# Side-chain replacements in a minibinder for ribosomal protein S18-alanine N-acetyltransferase

Target, ribosomal protein S18-alanine N-acetyltransferase from Alphaproteobacteria: MASRQSPWDVHALGPVDIREGDLTDLSAVMEVMECAFPKTYGEGWNYHQCRSMLSMPSAKLLIATRQDNICGFVISRQAADEEELLMIAVSPNSQGHGIGYLLLEHMLKAARTAQVAFVFLEMRADNPAEKLYAKFGFHQIGLRKAYYTGPDMEKFDAVTYKAVLTI

Starting binder: MNALIRFYLGLIIDPDTGKEVYFLYAKIFSSQGEHQHFANAEEVEELRKSFQKLLDQQEDEEVREELRRLFRKFLRALQQ

All structures and binding effects described here are predicted by computation, and none has been measured.

## I13N

Computed binding goes down sharply with I13N. In the binder's first strand, I13 only grazes target S55, yet the asparagine mutant has no reliable placement on the target. So small a contact does not explain the loss; asparagine may support the strand less well than isoleucine.

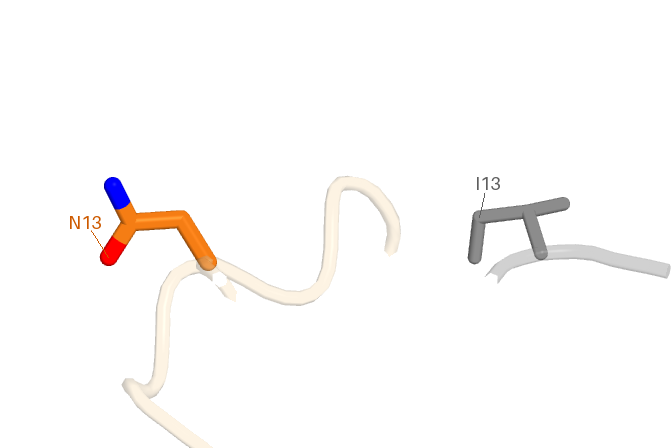
I13N overlaid on the earlier pose, with the old side chain gray and the new one orange; target residues, blue in other close-ups, are too distant to appear. In every panel, a dashed line is a polar contact in that particular model; a bond that most other predictions lack is treated as absent in the text.

## L4H/R6V/F23L/S30I

This mutant is expected to be a much weaker binder, and its position is uncertain. Originally, binder L4 rests against target E122 and R144, R6 forms salt bridges with target E84 and E122, F23 covers target S52, M53 and M56, and S30 brushes target Y147. Valine cannot pair with acidic residues, a plausible cause, but no replacement is isolated.

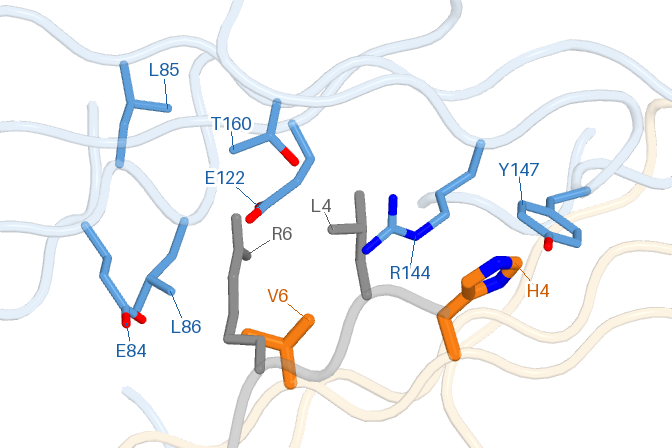
R6V and L4H overlaid on the earlier pose, with target E84, L86, E122 and R144.

## F38M

The predicted effect of F38M is strongly negative. From the third strand, binder F38 lies against target W45, Q49 and M53, whereas the mutant cannot be placed with confidence. Methionine is also hydrophobic, so the patch may need the flat, rigid phenylalanine ring.

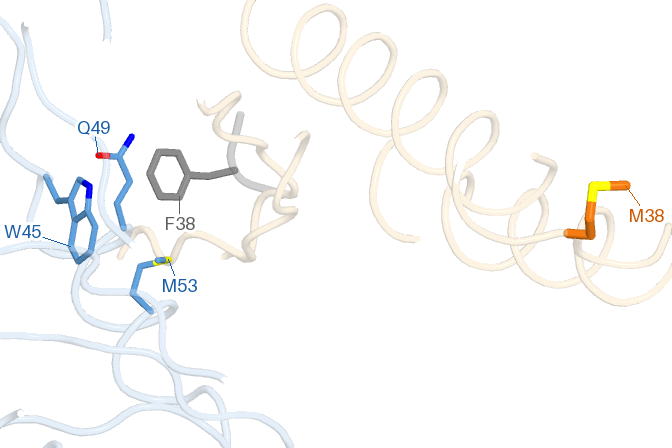
F38M overlaid on the earlier pose, with target W45, Q49 and M53.

## R6Y/L11F/F23I/Y25H

Together these replacements are expected to reduce affinity greatly, and no dependable pose emerges. They remove the charge of binder R6, alter F23 and Y25, which both contact target M53, and enlarge L11, which skims target P57. The lost salt bridges or altered hydrophobic fit could be responsible.

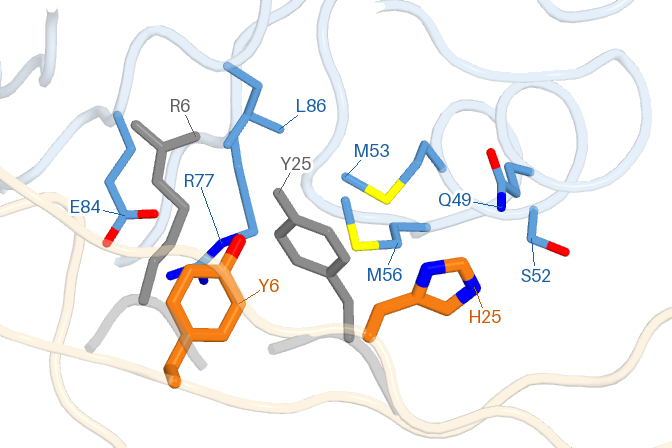
R6Y and Y25H overlaid on the earlier pose, with target residues including M53, R77, E84 and L86.

## E34V

E34V sends computed binding far down and leaves the pose unresolved. Binder E34, in the third strand, makes a backbone hydrogen bond with target Y147 and leans on target Y148. Valine is short and branches near the backbone, so it may fit poorly where a longer, flexible side chain lay.

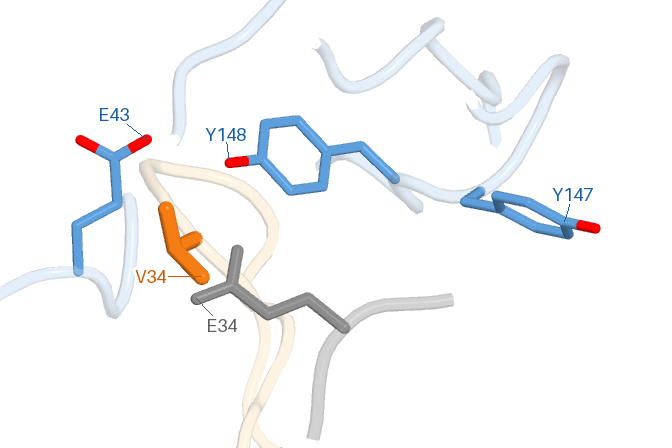
E34V overlaid on the earlier pose, with target E43, Y147 and Y148.

## I13N/S31R/E34M/F74K

The predicted effect is very negative, again without a trustworthy pose. Besides binder I13 and E34, the mutant changes loop residue S31, lightly touching target A146, Y147 and K155, and F74, away from the interface in the second helix. I13N alone gives a large predicted loss, so this says little about the others.

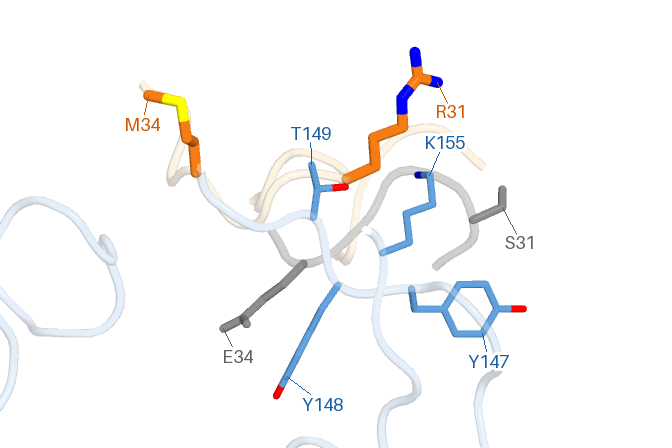
E34M and S31R overlaid on the earlier pose, with target Y147, Y148, T149 and K155.

## H37F

H37F is expected to enhance affinity, and it replaces the starting sequence as the working design. Neither side chain at this third-strand position keeps contact with the target. Elsewhere, binder P15 leaves target L23, G33 loses its backbone hydrogen bond to target Y147, and E34 leaves target Y148. These changes do not explain the gain, which might come from a steadier binder fold.

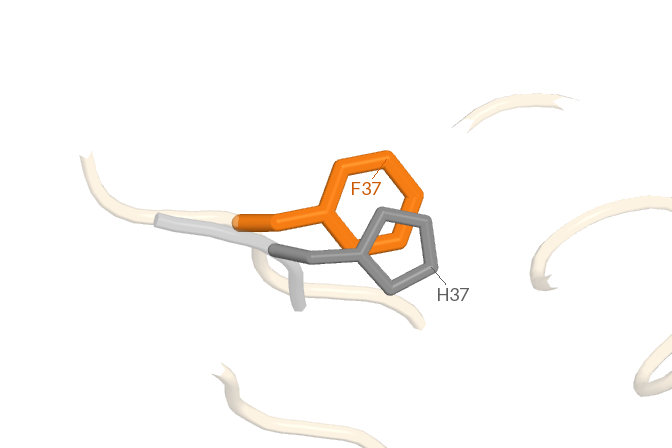
H37F, with no target residue near enough to draw.

## E34M

Computed binding goes up with E34M, which is carried forward. In the working design, binder E34 lies against target F156; methionine contacts target Y148 instead. A long, uncharged side chain probably suits this aromatic surface, with a reach that valine lacks.

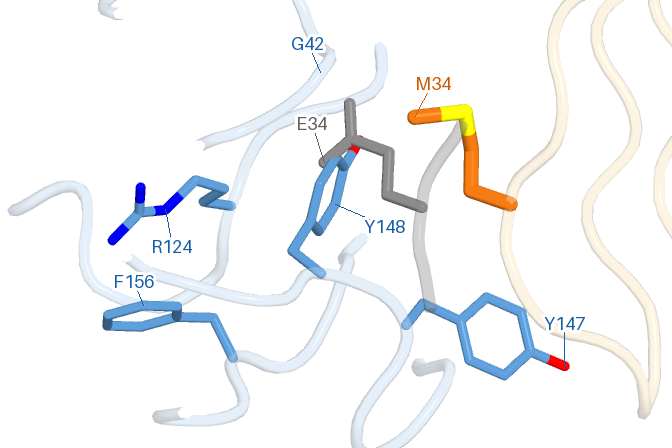
E34M with target G42, R124, Y147, Y148 and F156.

## R64K

R64K leaves computed binding essentially unchanged and is not kept. Binder position 64, in the second helix, has no lasting target contact with either residue, and the positive charge is preserved.

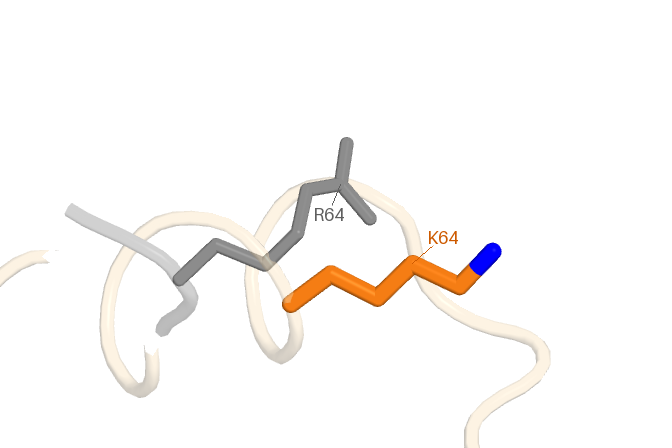
R64K, with no target residue in drawing range.

## I12M

With I12M, the design is expected to be a far weaker binder. From the first strand, binder I12 contacts target S52, S55 and M56. Methionine keeps the serines but loses M56, suggesting that isoleucine's compact, branched shape fits this hydrophobic spot better.

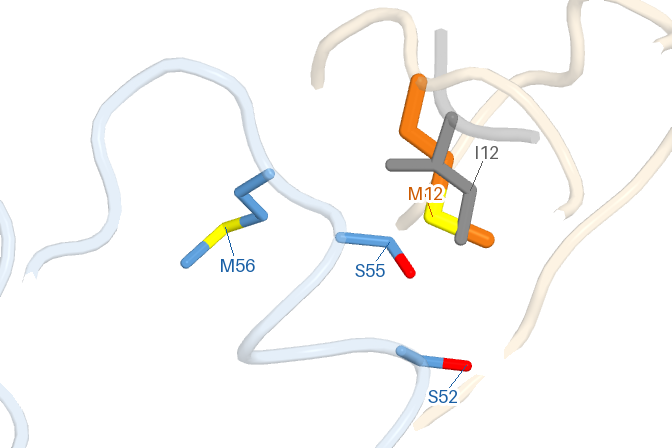
I12M with target S52, S55 and M56.

## Y8M/I12L/Y25M/F38Y

This combination is expected to reduce affinity severely, and the complex has no credible arrangement. It disturbs hydrophobic contacts across the binder's sheet: Y8 with target M56 and R77, I12 with target M56, and Y25 and F38 with target M53. Lost rings, altered branching and an added hydroxyl could each contribute.

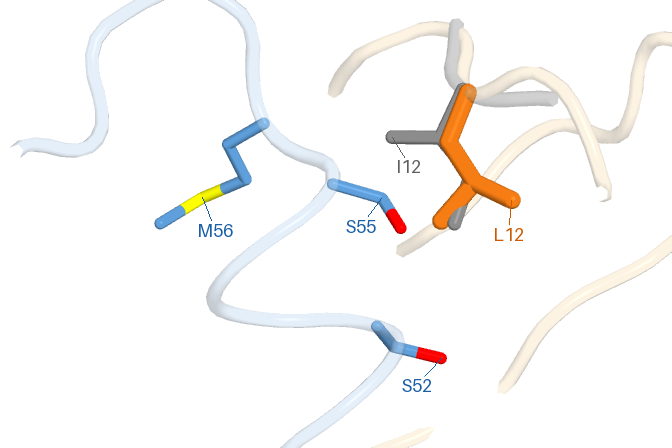
I12L overlaid on the earlier pose, with target S52, S55 and M56.

## S31R

The predicted effect of S31R is neutral, so serine stays. In a binder loop, S31 just reaches target Y147, and arginine lies more fully against it. The added contact may be offset by the cost of ordering a long side chain.

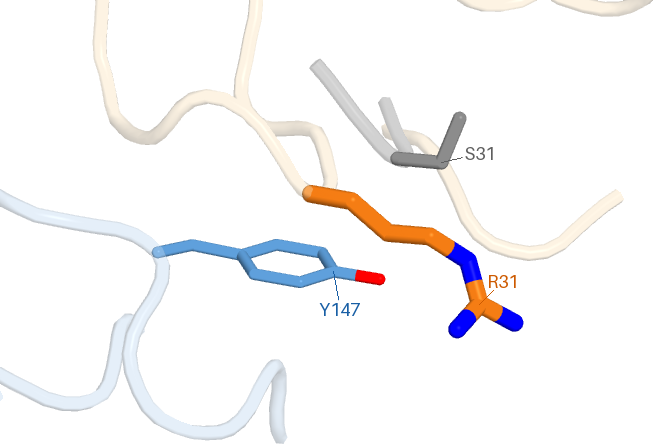
S31R with target Y147.

## Q36I

Computed binding goes down steeply with Q36I. Binder Q36, in the third strand, hydrogen-bonds to W45 in a target loop, while isoleucine makes no persistent contact. Its side chain cannot form that bond, which probably accounts for the loss.

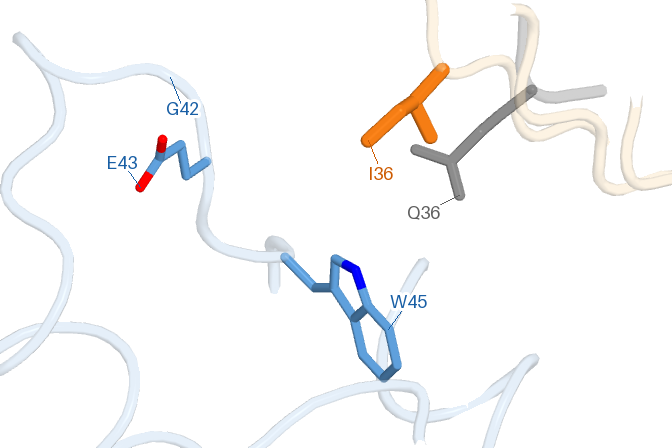
Q36I with target G42, E43 and W45.

## G10V/R48E/F51L/F74S

This mutant is expected to be a stronger binder and becomes the working design. Binder G10, in the first strand, has no regular target contact, but valine reaches target M56. Binder Y8 also gains a hydrogen bond to target E84 and contact with target L86. Positions 48, 51 and 74, in the binder's helices, stay off the interface. Valine favors strands and adds hydrophobic surface, making it a plausible contributor, though its effect is not isolated.

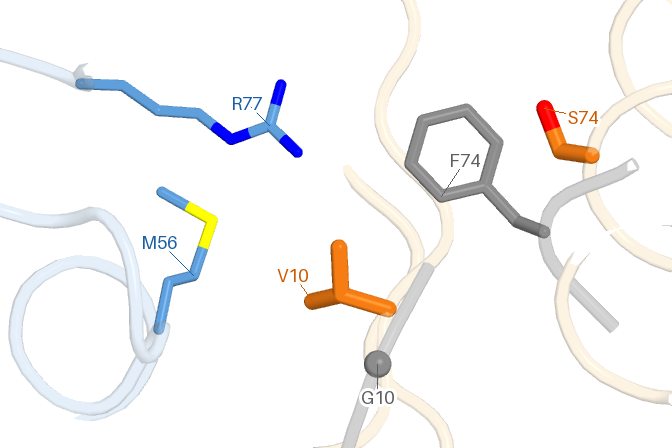
G10V and F74S, with target M56 and R77.

## F38M

In the updated working design, F38M has a large negative predicted effect. Methionine retains phenylalanine's contacts with target W45, Q49 and M53, but binder Y8 loses target M56 and L86. The ring may help seat the whole sheet, so keeping the same neighbors does not guarantee the same fit.

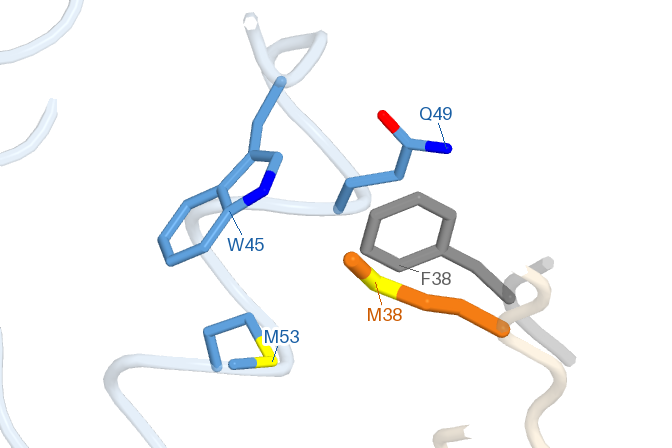
F38M with target W45, Q49 and M53.

## K53E

K53E is expected to leave affinity about the same and is not adopted. Binder position 53, in the first helix, engages the target with neither charge, consistent with this indifference.

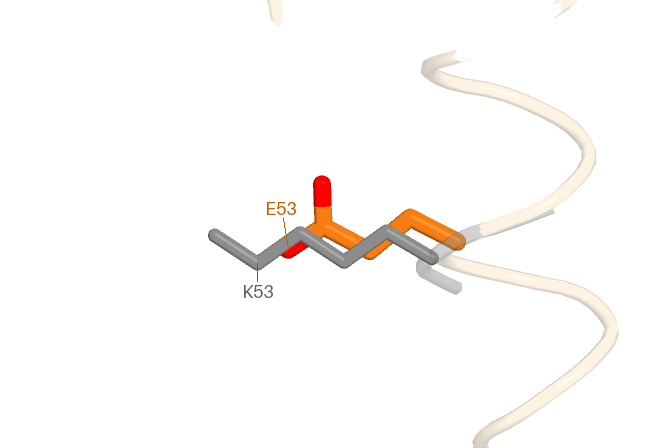
K53E, with no target residue close enough to show.

## R72E

Computed binding holds roughly level with R72E, and the working design keeps arginine. Neither side chain at this position in the binder's second helix settles against the target, so the charge reversal probably has little to act on.

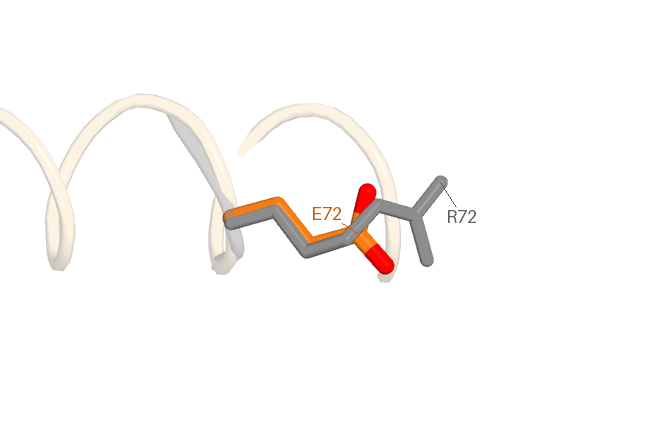
R72E, with no target residue nearby to draw.

## The final design

The best design carries G10V/E34M/H37F/R48E/F51L/F74S. It is expected to be a much stronger binder than the start, and its interface is predicted with confidence.

Final binder: MNALIRFYLVLIIDPDTGKEVYFLYAKIFSSQGMHQFFANAEEVEELEKSLQKLLDQQEDEEVREELRRLFRKSLRALQQ

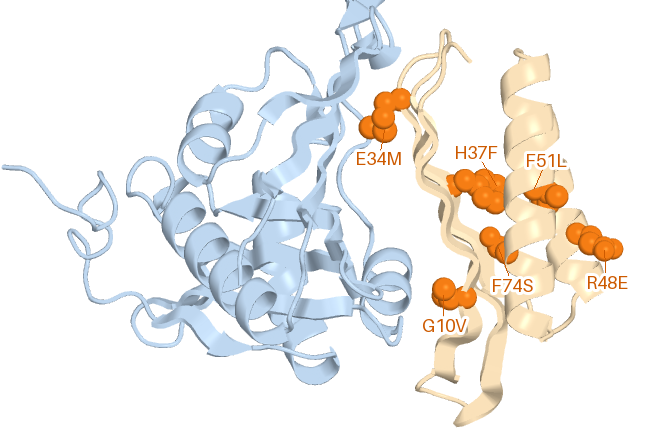
The final complex, with the target pale blue, the binder pale orange and side chains differing from the start as orange spheres.

## What the target wants

The predictions favor a binder sheet that lays closely fitting hydrophobic side chains over target W45, M53 and M56. Binder I12 and F38 have the clearest support, since methionine at either position sharply lowers computed binding. Binder Y8, V10, F23 and Y25 complete this surface, though none is tested alone. Near target Y148, the predictions favor long, uncharged methionine at binder position 34, with binder F29 also contacting that tyrosine.

Polar contacts surround these patches. The predictions favor a hydrogen-bonding glutamine at binder position 36 for target W45. The final model also pairs binder R6 with target E84 and E122, Y8 with target E84, D16 with target R51 and N40 with target S52, although their individual worth is untested.

Beyond the main contacts, the predictions favor phenylalanine at binder position 37 and tolerate the replacements tried singly at 31, 53, 64 and 72. They argue against asparagine at 13, valine at 34, isoleucine at 36, and treating hydrophobic side chains as interchangeable at 12 and 38.